# Substitutions in a nanobody designed against bacterial thioredoxin

The target is a bacterial thioredoxin, a small protein that reduces disulfide bonds in other proteins.

Target sequence: MAVQHINDDEYDKLVKEGKPLVVDFWAPWCGPCRMIGPIFEEISNTLGDKVTFAKINVDENQKAASQNGVTSIPSIIFFKDGKRIDTLIGAVPKPMLEQKIKAVFAIQ

The binder is a 116-residue nanobody (VHH) with this starting sequence: QVQLVESGGGLVQPRGSLRLSCAASGFTVGKYFMSWYRQAPGKEREMVSTIFGKKGFTNYSDSVKGRFTISRDNAKNTVYLHMNSLKPEDTAVYYCNAGGYPENPWGQGTQVTVSS

The site on thioredoxin consists mostly of loop residues: Trp29, the stretch from Val58 to Asn61 and the stretch from Gly69 to Ile73. Helices contribute Pro32, Gln62, Ala65 and Ser66. Numbering runs sequentially along each chain and follows no antibody scheme.

All structures and outcomes here are computed predictions rather than measurements, and real binding may differ. Each variant is made from the best design so far, the incumbent, and is compared with it. The first incumbent is the starting nanobody, which has no reliable placement on the target.

## p.Phe33Ile

The CDR1 substitution p.Phe33Ile is predicted to be damaging. Isoleucine keeps the position hydrophobic but exchanges a flat aromatic ring for a smaller, branched side chain. Neither design docks convincingly, so the setback cannot be traced to a particular contact. Phenylalanine stays.

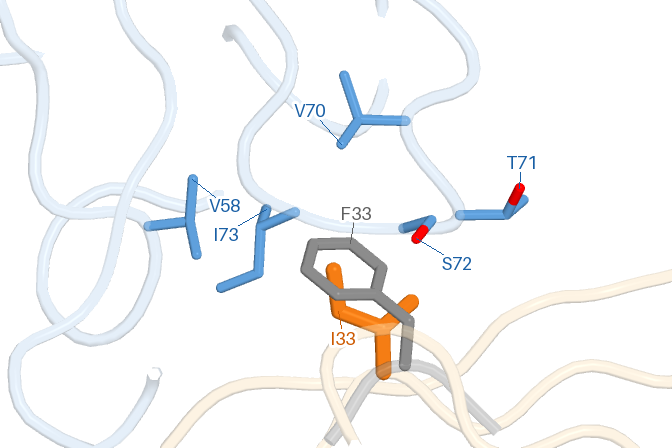
The binder's p.Phe33Ile is shown with the old side chain in gray, the new one in orange, and target Val58 and Val70 to Ile73 in blue. Throughout, dashed lines are the polar contacts of just the one model drawn; the text goes by what most predictions agree on, which may be fewer bonds.

## p.Phe33His

At the same position, p.Phe33His is also predicted to be damaging. Histidine retains a ring, though a smaller and more polar one, and the pose remains uncertain. Together with the isoleucine result, this suggests that neither hydrophobicity nor ring shape alone replaces Phe33, which is kept.

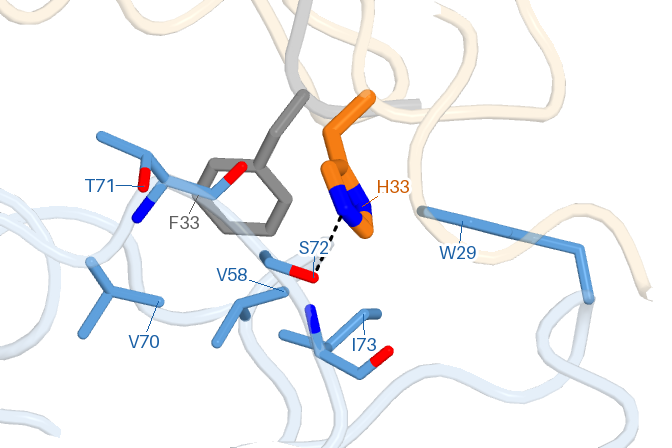
The binder's p.Phe33His appears with target Trp29, Val58 and Val70 to Ile73.

## p.Tyr32Leu

One residue earlier in CDR1, p.Tyr32Leu is predicted to be tolerated, leaving the design about level with the incumbent. The leucine rests against target Trp29, whereas the tyrosine has no dependable contacts to compare. An aliphatic side chain can evidently reach the indole ring, but it brings no clear gain and is not adopted.

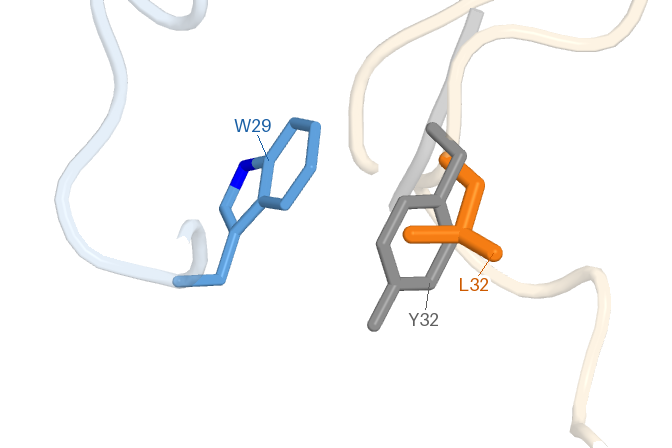
The binder's p.Tyr32Leu is drawn beside target Trp29.

## p.Gly99Arg in the starting nanobody

A damaging effect is predicted for p.Gly99Arg in CDR3. The substitution adds a long, positively charged side chain and removes some of glycine's backbone freedom. Either could matter, but with no trustworthy pose before or after, the contacts offer no explanation. Gly99 remains.

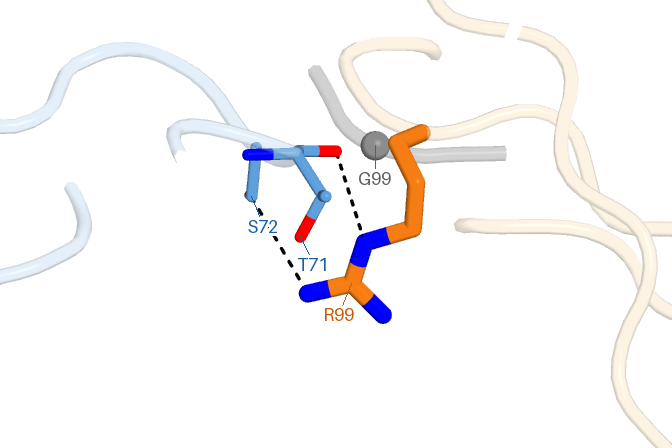
The binder's p.Gly99Arg is shown with target Thr71 and Ser72.

## p.Gly99His

The substitution p.Gly99His is likewise predicted to be damaging, and the variant is dropped. Its placement is as unresolved as the incumbent's. Histidine is shorter than arginine and mostly uncharged, so added bulk or lost flexibility is a likelier shared cause than charge.

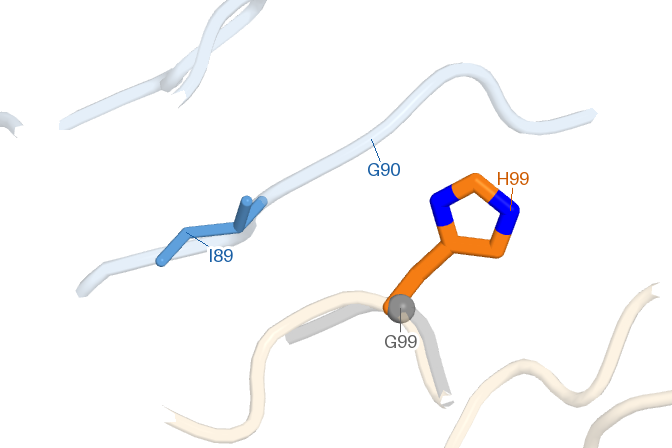
The binder's p.Gly99His is shown with target Ile89 and Gly90, with the old binder laid onto the new pose.

## p.Ser35Tyr

At the end of CDR1, p.Ser35Tyr is predicted to be damaging. Tyrosine keeps a hydroxyl group but carries it much farther out on a rigid ring. That ring may be too large here, although neither design has a pose firm enough to show it. The incumbent is unchanged.

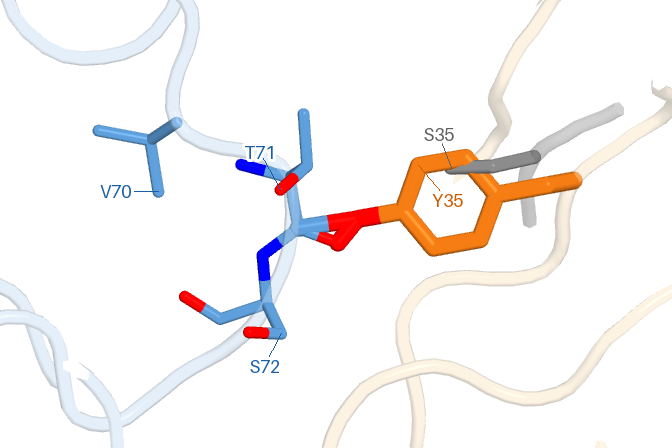
The binder's p.Ser35Tyr appears with target Val70, Thr71 and Ser72.

## p.Ser35Asn

At the same position, p.Ser35Asn is predicted to be advantageous. Where the serine design has no settled placement, Asn35 hydrogen-bonds to the backbone of target Thr71 and packs against that residue. Loops often leave backbone groups free to pair, and a short amide seems to offer suitable reach without the bulk of tyrosine. This variant becomes the incumbent.

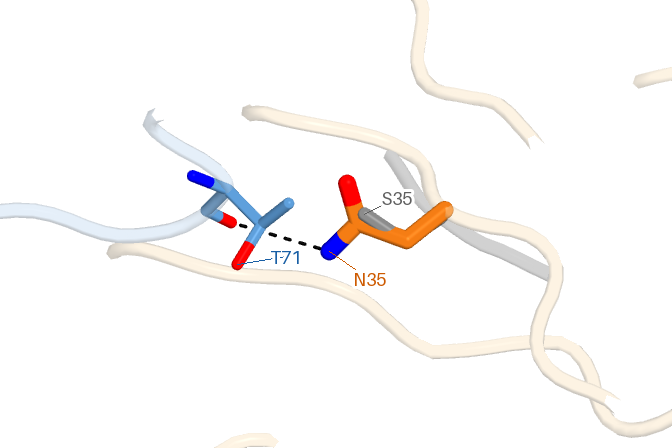
The binder's p.Ser35Asn is drawn beside target Thr71.

## p.Tyr32Thr

With Asn35 in place, the CDR1 substitution p.Tyr32Thr is predicted to be strongly advantageous. Both tyrosine and threonine lie against target Trp29, and the contacts that change are in CDR2. Binder Phe52 now meets target Val58, binder Lys54 gains a backbone hydrogen bond to target Asp59, and binder Lys55 forms a salt bridge with target Glu60. Binder Phe57 gives up its contact with target Ser66.

A plausible reading is that a compact residue beside the tryptophan lets the nanobody settle differently, bringing CDR2 against the acidic loop. Leucine, also smaller than tyrosine, gives no such gain, but it is tested without Asn35, so the two are not directly comparable. Thr32 is carried forward.

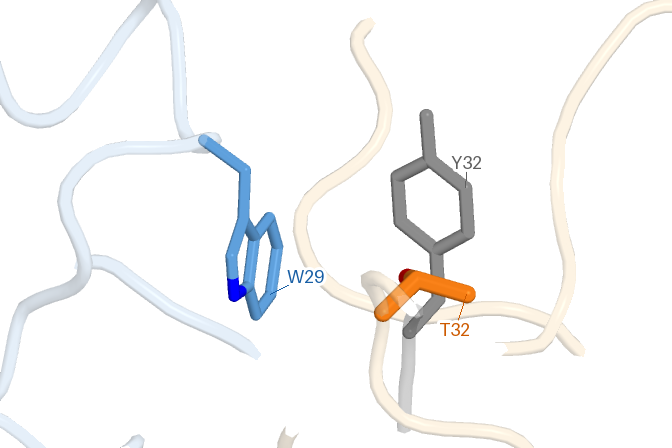
The binder's p.Tyr32Thr is shown with target Trp29.

## p.Phe57Tyr

In CDR2, p.Phe57Tyr is predicted to be severely damaging. Phenylalanine lies against target Glu60 and Gln62, while tyrosine keeps only Gln62. The salt bridge from binder Lys55 to target Glu60 disappears, as does the backbone hydrogen bond from binder Thr58 to target Gln62. Accommodating the extra hydroxyl probably shifts the ring and its neighbors. Phe57 is retained.

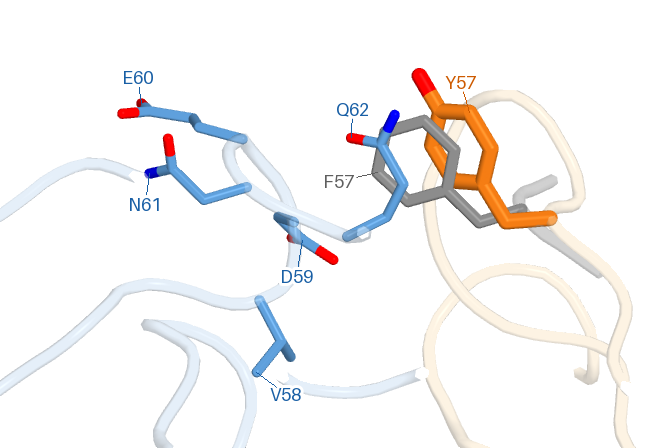
The binder's p.Phe57Tyr appears with the target stretch from Val58 to Gln62.

## p.Gly99Arg on the p.Tyr32Thr + p.Ser35Asn background

Made in the current incumbent, p.Gly99Arg is predicted to be highly damaging. Gly99 only grazes target Trp29, Thr71 and Ser72, yet with arginine the nanobody no longer has a credible pose. Glycine may suit this spot because it leaves room for the target to approach, which would also fit the earlier arginine and histidine results. The variant is set aside.

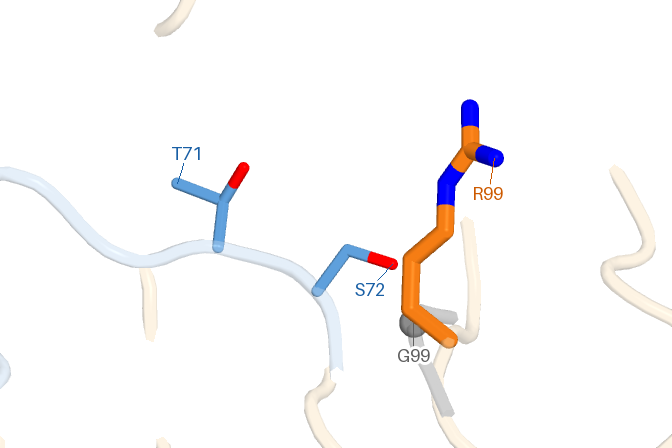
Target Thr71 and Ser72 are drawn with the binder's p.Gly99Arg.

## p.Lys54Arg

An advantageous effect is predicted for p.Lys54Arg in CDR2. Lysine makes a backbone hydrogen bond to target Asp59 and a salt bridge with target Glu60. Arginine keeps the hydrogen bond, moves the salt bridge to Asp59 and also packs against that residue.

Binder Lys55 already pairs with target Glu60, so each acidic residue now has its own positive partner. This arrangement, helped by the fit of a flat guanidinium group to a carboxylate, may explain the gain. Arg54 joins Thr32 and Asn35 in the incumbent.

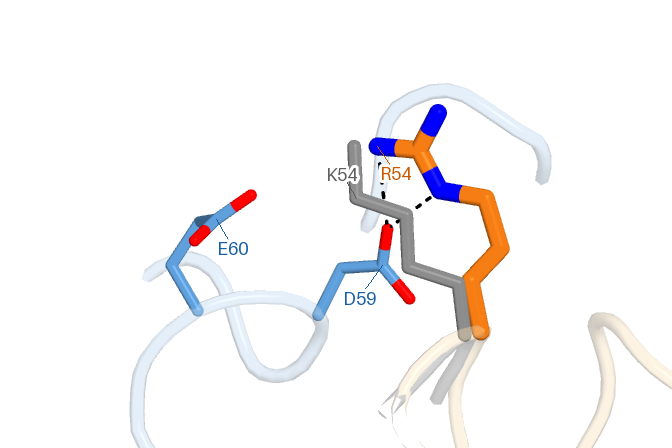
The binder's p.Lys54Arg is shown with target Asp59 and Glu60.

## p.Arg54His

Changing that residue again, p.Arg54His is predicted to be damaging. Histidine preserves the backbone hydrogen bond and the packing with target Asp59, but an ordinary hydrogen bond replaces the salt bridge. Since the partner is the same, the loss of a full positive charge is the likely cost. Arginine stays.

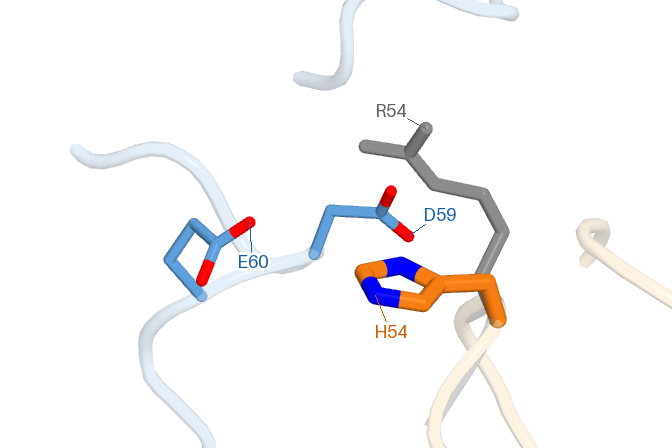
The binder's p.Arg54His appears beside target Asp59 and Glu60.

## p.Phe52Tyr

The CDR2 substitution p.Phe52Tyr is predicted to be tolerated, with essentially no net change. Phenylalanine packs against target Val58, Gln62 and Ala65. Tyrosine keeps the Val58 contact and exchanges the others for hydrogen bonds to the target's Gln62 backbone and Ser66. The polar gains appear to offset the lost packing, and the incumbent keeps Phe52.

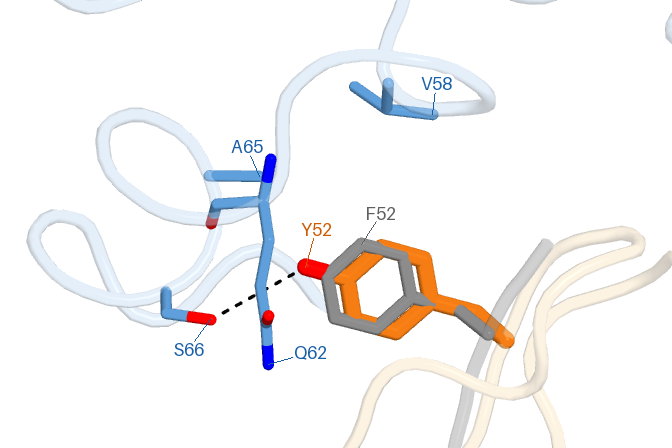
The binder's p.Phe52Tyr is drawn with target Val58, Gln62, Ala65 and Ser66.

## p.Pro102Gln

In CDR3, p.Pro102Gln is predicted to be tolerated, making little difference either way. Proline and glutamine each just brush target Pro32. That such different residues fare alike suggests a peripheral position that contributes little to the interface. The substitution is not carried forward.

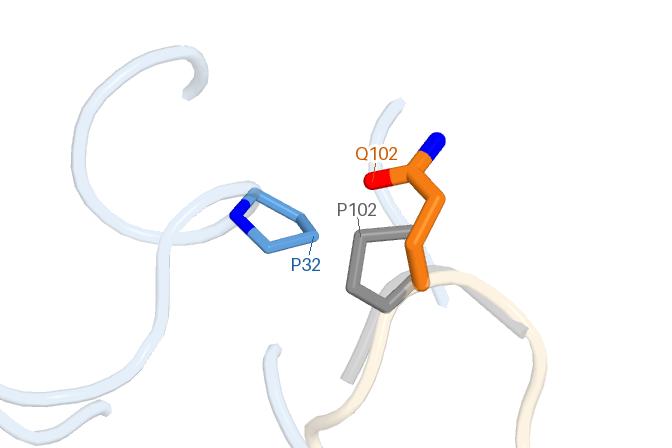
The binder's p.Pro102Gln is shown with target Pro32.

## p.Phe57Leu

Back in CDR2, p.Phe57Leu is predicted to be severely damaging. In this incumbent, Phe57 spans target Glu60, Asn61 and Gln62. Leucine packs only against Gln62, and binder Thr58 again loses its backbone hydrogen bond to that residue. Taken with the tyrosine result, this points to a need for a broad, flat ring without a polar tip. The incumbent stands.

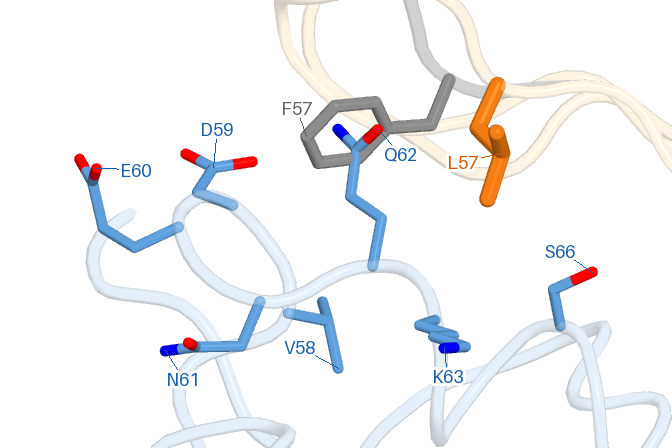
The binder's p.Phe57Leu appears with target Val58 to Lys63 and Ser66.

## p.Lys55Asn

For p.Lys55Asn, also in CDR2, the predicted effect is strongly damaging. Lysine forms a salt bridge with target Glu60, whereas the shorter, neutral asparagine finds no stable partner. The binder also loses the backbone hydrogen bonds from Arg54 to target Asp59 and from Thr58 to target Gln62, along with the packing of Phe57 against target Glu60.

New contacts do not make up for this: binder Phe57 touches target Ser66, binder Asn59 hydrogen-bonds to it, and binder Gly100 makes a backbone hydrogen bond to target Ser72. The pattern suggests that the salt bridge holds CDR2 in register along the acidic loop. Lys55 is kept.

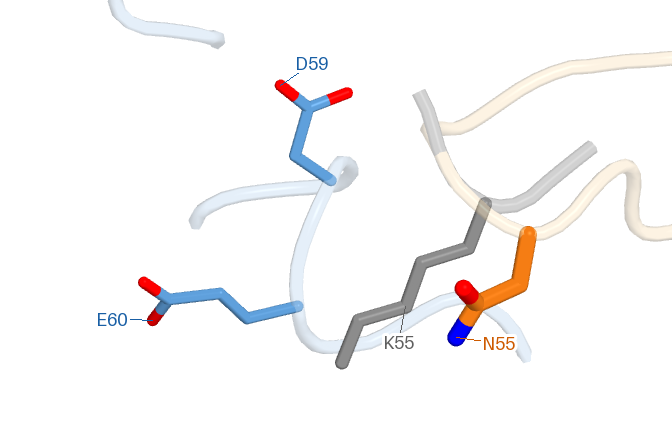
The binder's p.Lys55Asn is drawn with target Asp59 and Glu60.

## p.Tyr32Thr + p.Ser35Asn + p.Lys54Arg

The best design overall carries p.Tyr32Thr + p.Ser35Asn + p.Lys54Arg. The combination is predicted to be strongly advantageous relative to the starting nanobody, and its interface is modelled with confidence.

Final sequence: QVQLVESGGGLVQPRGSLRLSCAASGFTVGKTFMNWYRQAPGKEREMVSTIFGRKGFTNYSDSVKGRFTISRDNAKNTVYLHMNSLKPEDTAVYYCNAGGYPENPWGQGTQVTVSS

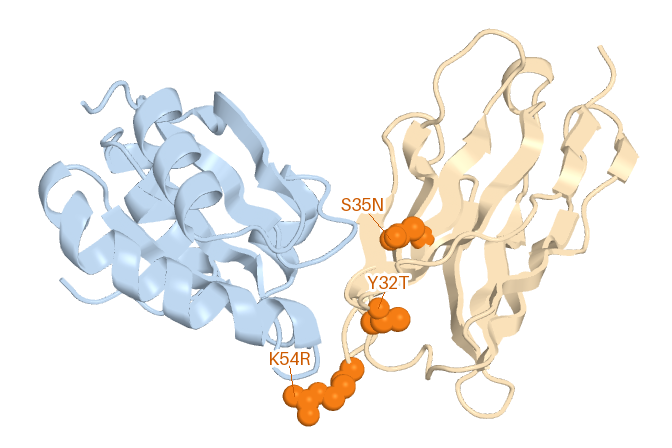
The whole final complex is shown with the target in pale blue, the binder in pale orange and the side chains that differ from the start as orange spheres.

## What this thioredoxin wants from a binder

Around target Trp29 and the Val70 to Ile73 loop, the predictions favor a large hydrophobic ring with compact polar neighbors. Binder Phe33 contacts all of these residues as well as target Val58. Binder Thr32 and Lys31 lie against the tryptophan, with Lys31 adding a backbone hydrogen bond. Binder Asn35 and framework Tyr37 both pack against and hydrogen-bond to target Thr71. Lys31 and Tyr37 are never varied, so their side-chain requirements are unknown.

Along target Val58 to Ser66, the predictions favor positive charges flanked by aromatic rings in CDR2. Binder Arg54 pairs with target Asp59, and binder Lys55 with target Glu60. Binder position 57 prefers phenylalanine, while position 52 accepts phenylalanine or tyrosine. Hydrogen bonds from binder Thr58 to target Gln62 and from binder Asn59 to the target's Ser66 backbone complete this side.

In the binder, the predictions weigh most heavily against asparagine at 55, tyrosine or leucine at 57, and arginine in place of Gly99. They also disfavor histidine at 33, 54 or 99, isoleucine at 33 and tyrosine at 35. The favored design keeps both salt bridges, keeps the Phe33 and Phe57 rings, and stays compact at positions 32, 35 and 99.